# Replacements in a minibinder against ribonuclease VapC

The target was ribonuclease VapC from Alphaproteobacteria.

Target sequence: MILLDTDAVSNESKRVPDPNAAAWLASQVDGTLFLSVVTIDEIEYGIAKISKSGKEVAAQKLCAWRDGLVHRFSSRILPVTIEVSKRCGRLRAELGHGGYDILIAATAIEHGLVVATRNMKHFGPTGVSLVNPWT

Starting binder sequence: MEALSEEEYERMMRRFDRASKNFPKEAREAMSLGLSIFAEIAGTGLDDPEEIVAEAVRRANEYGRPLTEDELQRYFRLFRVLRSAQ

A model of the two together, with the target as the first chain:
């Protein structure tokens, strides 16, 4: 059971997607893949920035992609629960800093999930199990 | 969705072969079949992703190599990445 970080799931929407990550993702059974709700936050932030820069056609294509993503994952988009929040707070105290990566890691630990990411150095200190789809 | 030239198809499949070199043989064969089916569907005038996947399911069944809709949805996403790459 795998929690995709934002880069892993958004690889397919990039101007130059990585084929290794794409093939790896396509090889995974769909029901074994999860997202955090904070990934939706990050995707929406990116869409909003593109729209503000005047690139409305690109923003609309990403909105369509985001809508399809939300439909595809549905109940496999995990919320930030009280238990996730408590773990995130402990991890931030231990590491001396915070960010959406710590929320993603806390979500994965609470659900017993492996995080799929290329940012191994960001996640390693959290103690979460990792896989890198880019390799 | 636009047709692939023979050269574009061959390039897509070389990129797939490289990206999947460490996958189990059965997974590579299923994914390769899916990609070839979407390459066949490209240029037939279908543009709706749901219709494209439904047509792919129908063709896989006709070939005697059934793939699930879930598998073909995944392989369609891969197809779009691999055909758009340089």
């Amino acid at each position: 059971m795998i929690l995709l970080d934002t880069d892993a799931v958004s690889n397919e929407s990039k101007r130059v997607p990585d084929p290794n990550a794409a093939a790896w993702l396509a090889s995974q059974v769909d029901g074994t893949l999860f997202l955090s709700v904070v990934t939706i936050d990050e995707i929406e932030y990116g869409i909003a920035k593109i729209s503000k820069s005047g690139k409305e056609v690109a923003a609309q294509k990403l909105c369509a992609w985001r809508d399809g993503l939300v439909h595809r994952f549905s109940s496999r988009i995990l919320p930030v629960t009280i238990e996730v929040s408590k773990r995130c707070g402990r991890l931030r105290a231990e590491l001396g800093h915070g960010g959406y990566d710590i929320l993603i890691a806390a979500t994965a630990i609470e659900h017993g999930l492996v995080v799929a990411t290329r940012n191994m150095k960001h996640f390693g200190p959290t103690g979460v199990s990792l896989v890198n789809p880019w390799t | 969705m636009e047709a692939l030239s023979e050269e574009e198809y061959e390039r897509m499949m070389r990129r797939f072969d490289r990206a999947s070199k460490n996958f189990p043989k059965e997974a590579r064969e299923a994914m390769s079949l899916g990609l070839s089916i979407f390459a066949e569907i490209a240029g037939t005038g279908l543009d709706d992703p749901e219709e494209i996947v439904a047509e792919a399911v129908r063709r896989a069944n006709e070939y005697g190599r059934p793939l699930t809709e879930d598998e073909l949805q995944r392989y369609f996403r891969l197809f779009r990445v691999l055909r758009s790459a340089q």

All structures and binding effects described here were predicted by computation, not measured in a laboratory.

Step 1. Ala27 to Ile and Arg28 to Lys, both in the binder's second helix, moved predicted binding sharply upward. Ala27 had made no lasting contact, whereas the longer isoleucine rested against target Ser27. Binder position 28 held no steady contact before or after, and binder Ala19 shifted from target Pro19 to Asn20. The isoleucine's extra reach was a plausible cause, but neither replacement was tried alone. Both entered the running best.

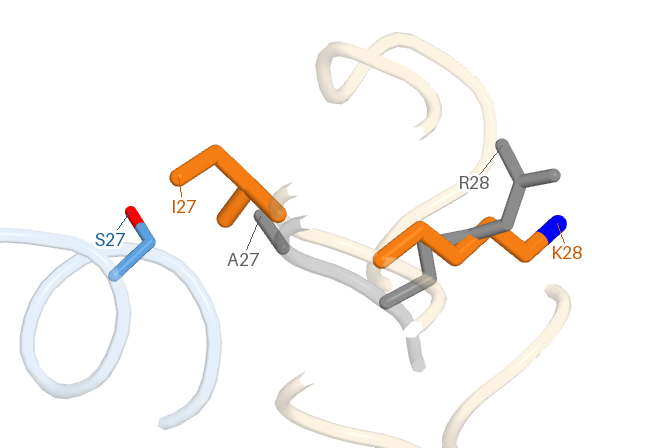
Binder Ala27 to Ile and Arg28 to Lys with target Ser27, showing old side chains in gray, new ones in orange and the target in blue. In every panel, a dashed line is a polar contact in that particular model; the description keeps to bonds found in a majority of the models.

Step 2. Ala85 to Leu, in the binder's fourth helix, registered as a predicted affinity gain. The alanine had lacked a steady partner, while leucine lay against target Val16, Pro17 and Pro19. These residues offer a nonpolar surface, and covering it probably outweighed the contact that binder Leu82 lost with target Pro19. Leu85 was carried forward.

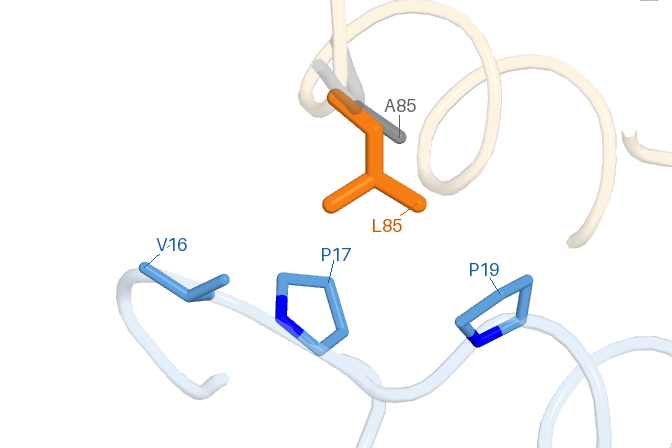
Binder Ala85 to Leu with target Val16, Pro17 and Pro19.

Step 3. The Arg77 to Lys variant was predicted to engage the target far less strongly than the running best did. From the binder's fourth helix, Arg77 had formed a salt bridge with target Asp30 and lain against target Arg72 despite their shared charge. Lysine paired with target Glu12 instead, staying near Arg72 without packing against it. Binder Arg74 also lost its packing with target Gln28 and Asp30, as did binder Val81 with target Glu12. Positive charge alone was apparently not enough, and arginine's reach and flat guanidinium group may have mattered. Arg77 stayed.

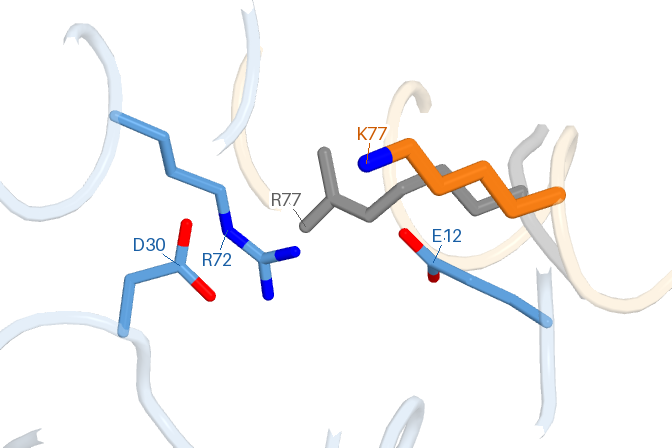
Binder Arg77 to Lys with target Glu12, Asp30 and Arg72.

Step 4. With Asp70 to Asn and Arg77 to Asp introduced in the fourth helix, the binder's predicted affinity fell. Asn70 turned a like-charge approach to target Asp30 into a hydrogen bond, and Asp77 formed a salt bridge with target Arg72. However, the bridge to target Asp30 was gone, the new aspartate sat near the negative target Glu12, and binder Arg74 stopped packing against target Gln28. Relieving local repulsions seemingly did not repay those costs, and neither replacement was kept.

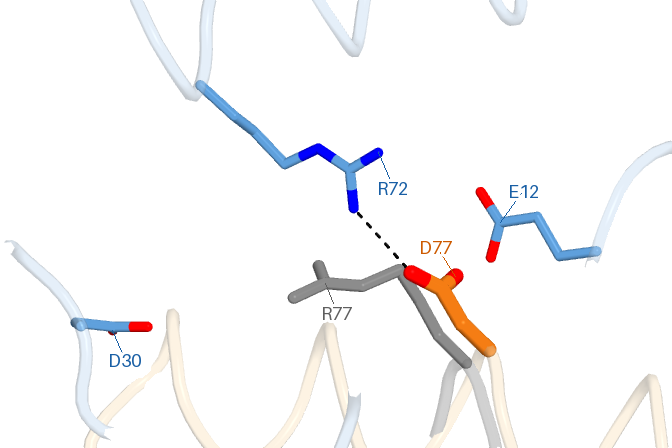
Binder Arg77 to Asp with target Glu12, Asp30 and Arg72.

Step 5. Ser32 to Ala and Leu33 to His, in the second helix, made for a better predicted binder. Neither position touched the target consistently, before or after. The contact gained lay elsewhere, between binder Phe23, in a loop, and target Trp24. A subtle repositioning of that loop was possible, but the contacts did not show how the gain arose or which replacement caused it. Both joined the running best.

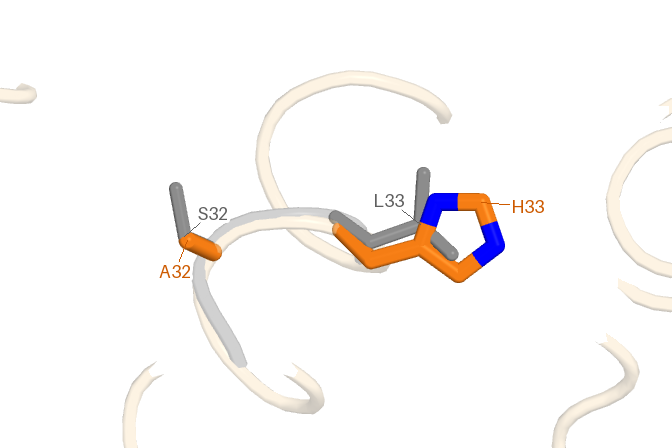
Binder Ser32 to Ala and Leu33 to His, with no target residue near enough to be drawn.

Step 6. Leu85 to Ala sent predicted binding downward. Restoring the binder's original alanine removed its contacts with target Val16, Pro17 and Pro19, and binder Val81 lost touch with target Glu12. This reversal of step 2 in a newer background strengthened the inference that leucine helped by covering the nonpolar patch. Leu85 was retained.

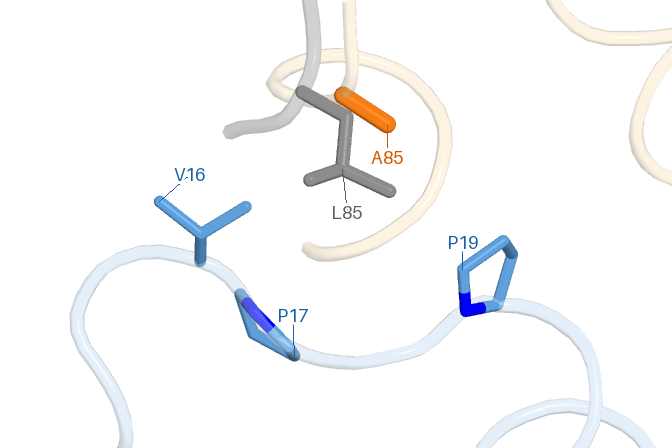
Binder Leu85 to Ala with target Val16, Pro17 and Pro19.

Step 7. Val81 to Asp and Leu85 to Ile, in the binder's fourth helix, were flagged as a large predicted affinity loss. Val81 had nestled against target Glu12, Pro17 and Ala22, beside the patch covered by binder Leu85. The variant could not be placed reliably on the target, so its contacts were unknown. A carboxylate near a glutamate and nonpolar groups would probably be unfavorable, although isoleucine's different branching could also have contributed. The pair was discarded.

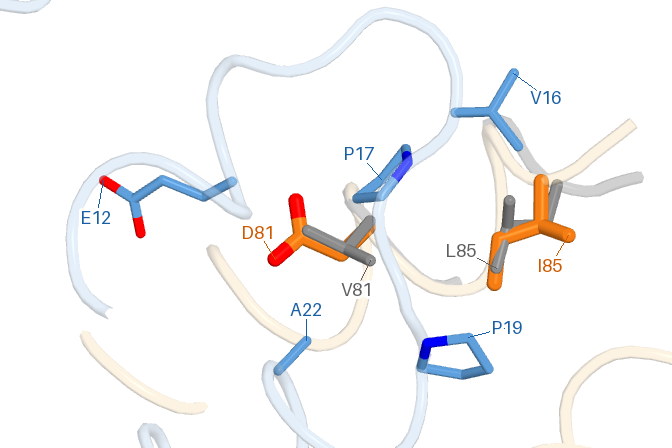
Binder Val81 to Asp and Leu85 to Ile, laid onto the earlier design's pose, with target Glu12, Val16, Pro17, Pro19 and Ala22.

Step 8. The variant carrying Ala19 to Phe and Arg77 to Gln was predicted to bind much more weakly than the running best. In the binder's first helix, Phe19 reached target Pro19 as well as Asn20. Gln77 lay against target Glu12, giving up the bridge to Asp30.

The effects spread. Binder Thr68 hydrogen-bonded to target Asp30, binder Glu71 approached that same negative charge, and binder Asp70 paired with target Arg76. Meanwhile binder Phe23 left target Trp24, binder Met31 left target Ala23, and binder Arg74 lost its hydrogen bond to the backbone of target Ala26. The new contacts apparently did not compensate for those disrupted. Neither replacement could be singled out, and both were dropped.

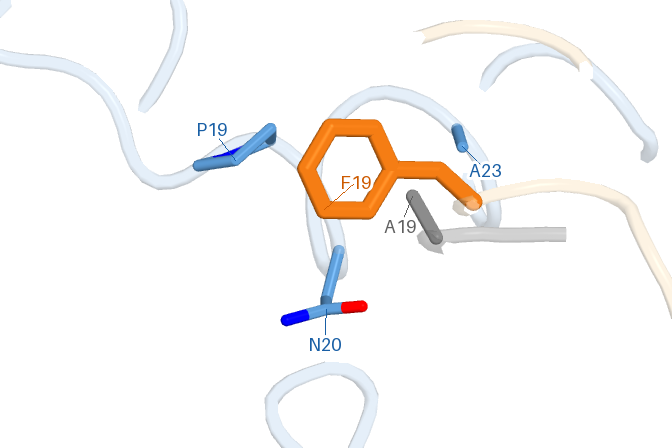
Binder Ala19 to Phe with target Pro19, Asn20 and Ala23.

Step 9. With Arg74 to Thr and Arg77 to Lys in the binder's fourth helix, computed affinity fell steeply. Arg74 had donated hydrogen bonds to the backbone of target Ala26 and Gln28 while lying against those residues and Asp30. Threonine is probably too short to do the same, but no trustworthy arrangement of the complex emerged to check. Since Lys77 alone had already been very costly, this step could not establish the threonine's share. Both arginines remained.

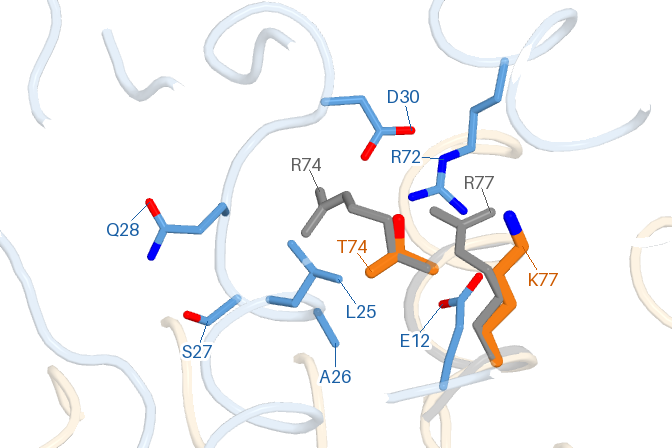
Binder Arg74 to Thr and Arg77 to Lys, laid onto the earlier design's pose, with target residues including Glu12, Ala26, Gln28, Asp30 and Arg72.

Step 10. Val81 to Lys made for a far worse predicted binder. The compact valine had fitted against target Glu12, Pro17 and Ala22, whereas the lysine variant's position on the target was uncertain. Lysine might in principle pair with that glutamate, yet this position had now fared badly with either charge, counting the paired replacements of step 7. The simplest reading was a preference for a small nonpolar side chain. Val81 stayed.

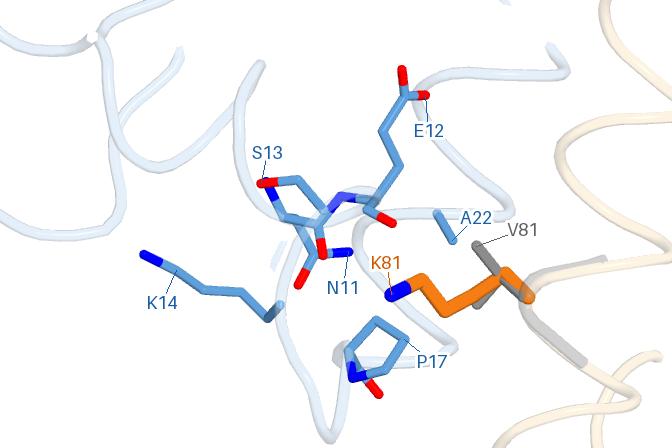
Binder Val81 to Lys, laid onto the earlier design's pose, with target residues including Glu12, Lys14, Pro17 and Ala22.

Step 11. Leu78 to Lys, in the binder's fourth helix, drove predicted binding sharply downward. Leucine had covered target Ala22, Ala23 and Ala26, a helical face made of methyl groups. No dependable model of the new complex was obtained. Burying lysine there would presumably strip water from its charge without supplying a partner, so a hydrocarbon side chain seemed the better match. Leu78 was kept.

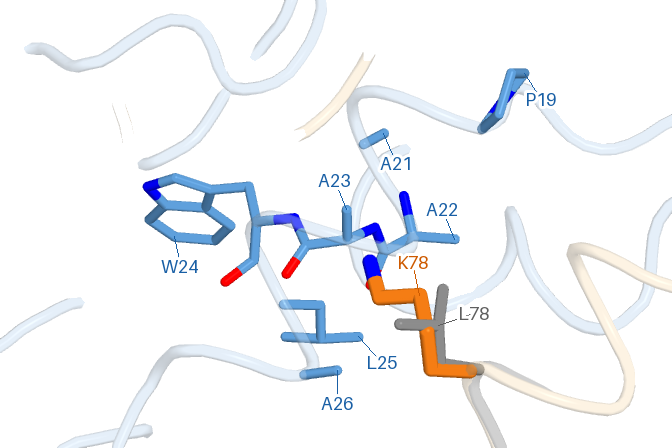
Binder Leu78 to Lys, laid onto the earlier design's pose, with target residues including Ala22, Ala23 and Ala26.

Step 12. Ser84 to Asn, near the end of the binder's fourth helix, registered as a predicted affinity loss. Serine had only grazed target Pro17, and asparagine made no lasting contact, while binder Leu82 regained its contact with target Pro19. These small changes did not explain the loss. The running best kept Ser84.

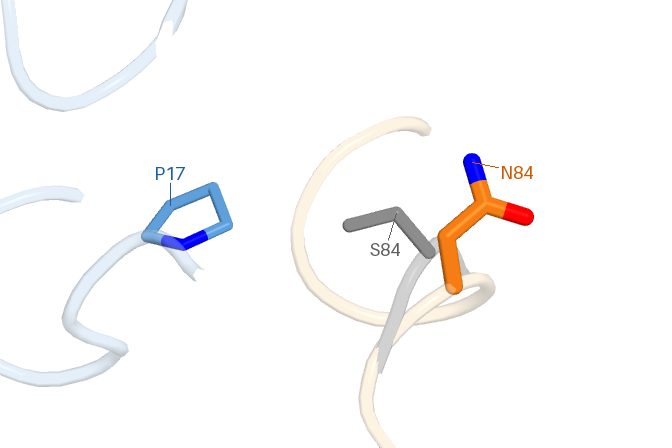
Binder Ser84 to Asn with target Pro17.

Step 13. The variant with Arg18 to Phe and Arg77 to His was modelled as engaging the target far less strongly than the running best did. Binder position 18, in the first helix, merely brushed target Asn20 with either side chain. His77, shorter than arginine and usually neutral, held on to neither Asp30 nor Arg72 of the target. Binder Tyr75 gained contact with target Ala26, but binder Arg74, Val81 and Leu85 lost packing with target Gln28, Glu12 and Pro17, respectively. The contacts pointed toward position 77 without isolating it, and both replacements were set aside.

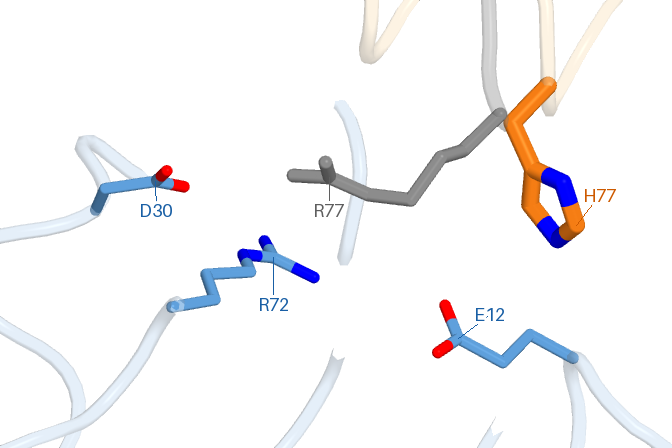
Binder Arg77 to His with target Glu12, Asp30 and Arg72.

Step 14. With Phe23 to Val and Arg77 to Glu introduced, the binder's expected affinity dropped greatly. The loop phenylalanine had spanned target Ala23, Trp24 and Ser27, of which valine reached only Ser27. Glu77 lost the bridge to target Asp30 and put a negative charge near target Glu12. Binder Tyr75 again met target Ala26, while binder Val81 left target Glu12 and binder Leu85 left target Pro17. Reduced coverage and charge repulsion could each have contributed. Neither replacement was adopted.

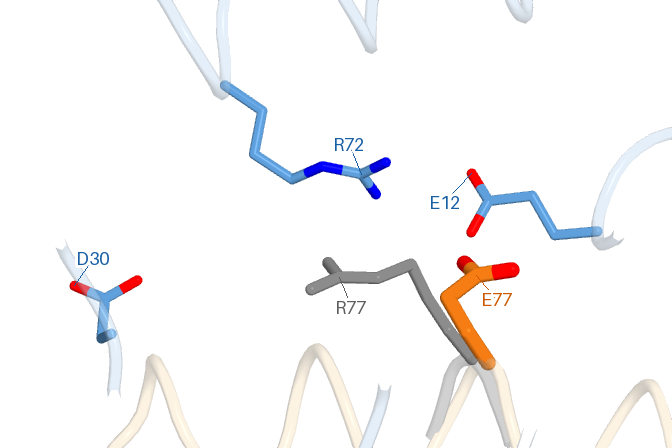
Binder Arg77 to Glu with target Glu12, Asp30 and Arg72.

Step 15. Phe23 to Thr and Arg74 to Tyr made for a much poorer binder in the prediction. How this variant sat on the target was unresolved, leaving only the old contacts to reason from. Threonine lacks the broad ring that had covered target Ala23, Trp24 and Ser27, and a rigid tyrosine would struggle to reproduce arginine's hydrogen bonds to the target backbone. Either could have been responsible, and the running best was unchanged.

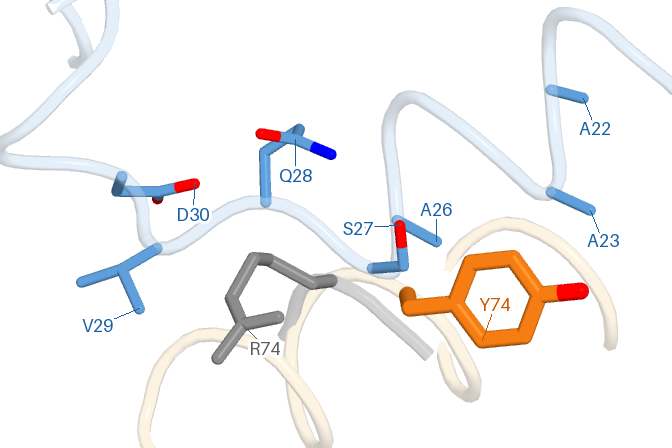
Binder Arg74 to Tyr, laid onto the earlier design's pose, with target residues including Ala26, Ser27, Gln28 and Asp30.

Step 16. Arg77 to Leu moved predicted binding downward. Leucine only skimmed target Glu12 and Arg72 and could form no salt bridge with Asp30, and binder Leu85 slipped off target Pro17. As a lone replacement, it suggested that arginine's interactions were worth more than any relief from repulsion by target Arg72. The contacts did not clearly explain why the setback was smaller than with lysine. Arg77 was retained.

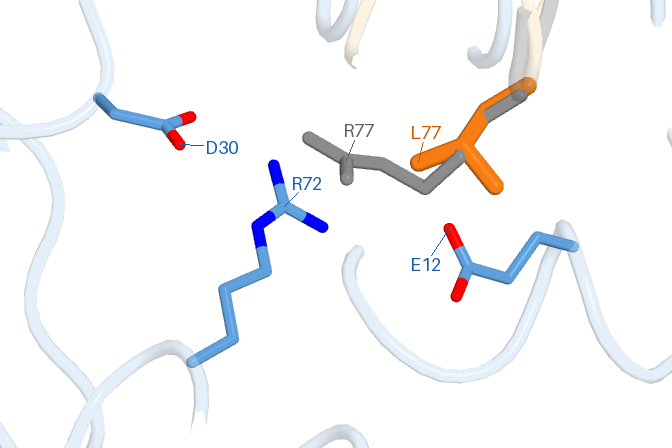
Binder Arg77 to Leu with target Glu12, Asp30 and Arg72.

Step 17. Arg18 to Lys and Arg77 to Trp came out as a large predicted affinity loss. Binder Lys18 gave up a faint contact with target Asn20. The bulky Trp77 settled against target Glu12, Ala22 and Leu25 in place of Asp30 and Arg72. As in step 3, binder Arg74 lost packing with target Gln28 and Asp30, and binder Val81 with target Glu12. New packing seemed a poor substitute for the arginine's interactions, though a role for position 18 was not excluded. Both were rejected.

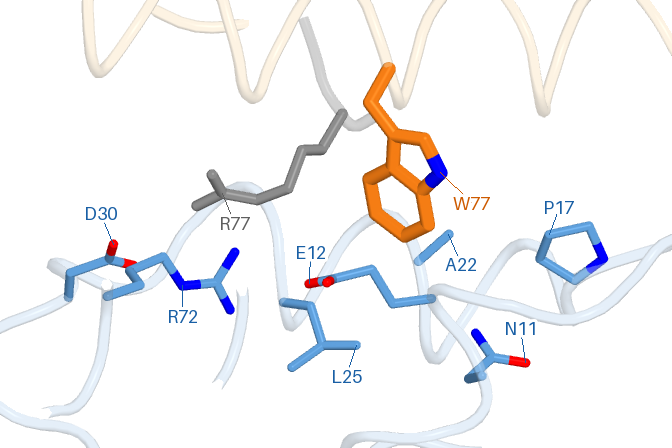
Binder Arg77 to Trp with target residues including Glu12, Ala22, Leu25, Asp30 and Arg72.

Step 18. The variant combining Ala19 to Val and Leu85 to Phe was predicted to hold the target less strongly than the running best did. Binder Val19 touched target Pro19 and Ala23 in addition to Asn20, while binder Phe85 kept target Val16 and Pro19 but missed Pro17. Target Glu12 gained a salt bridge with binder Arg77 and lost contact with binder Val81. Either larger side chain may have fitted less neatly, and neither was carried forward.

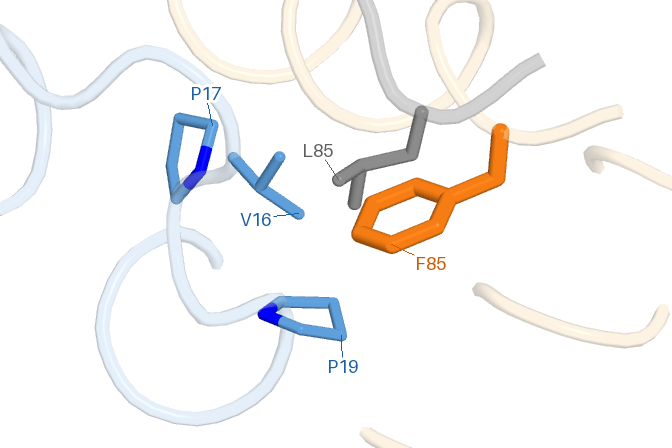
Binder Leu85 to Phe with target Val16, Pro17 and Pro19.

Step 19. With Ala19 to Leu introduced, the binder's computed affinity fell sharply. Leucine reached target Pro19, Asn20 and Ala23, where alanine had met only Asn20. Yet binder Phe23 lost target Trp24, and binder Leu85 lost target Pro17. The extra bulk may have acted as a wedge, gaining local contact while disturbing the fit elsewhere, a reading consistent with the phenylalanine and valine variants at this position. Ala19 stayed.

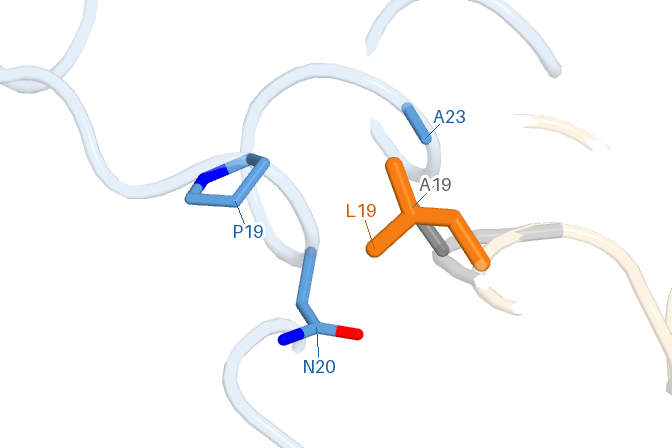
Binder Ala19 to Leu with target Pro19, Asn20 and Ala23.

The best design overall was the one reached in step 5, carrying Ala27 to Ile, Arg28 to Lys, Ser32 to Ala, Leu33 to His and Ala85 to Leu. It was predicted to bind far better than the start, and its interface was modelled with confidence.

Final binder sequence: MEALSEEEYERMMRRFDRASKNFPKEIKEAMAHGLSIFAEIAGTGLDDPEEIVAEAVRRANEYGRPLTEDELQRYFRLFRVLRSLQ

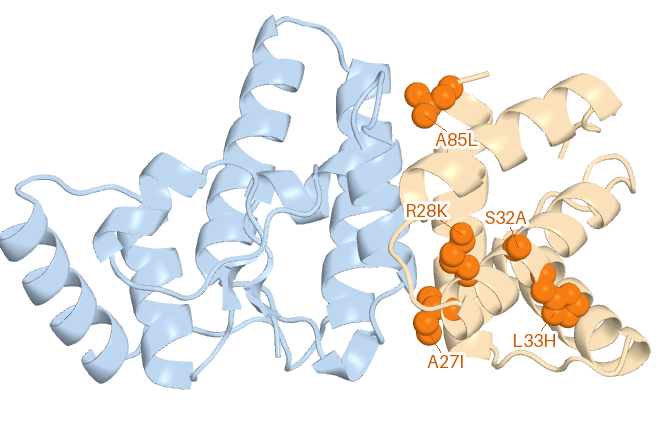
The whole final complex, with the target in pale blue, the binder in pale orange and side chains that differ from the start as orange spheres.

Against this target, the predictions favored a nonpolar stripe along the binder's fourth helix: leucine at 78 over target Ala22, Ala23 and Ala26, a compact valine at 81 against target Glu12, Pro17 and Ala22, and leucine at 85 over target Val16, Pro17 and Pro19. Beside it they favored arginine at binder position 77, bridging to target Asp30, and no variant lacking it did as well. Binder Arg74, hydrogen-bonded to the target backbone, also appeared valuable, although it was never replaced alone.

On the rest of the binder, the favored design used the nonpolar Phe23, Ile27 and Met31 to cover the target helix from Ala23 to Ser27, with binder Arg15 on target Pro19 and a small alanine at binder position 19 against target Asn20. The predictions disfavored charge at binder positions 78 and 81, added bulk at 19, asparagine at 84, trimming 85 back to alanine, and treating lysine as interchangeable with arginine at 77.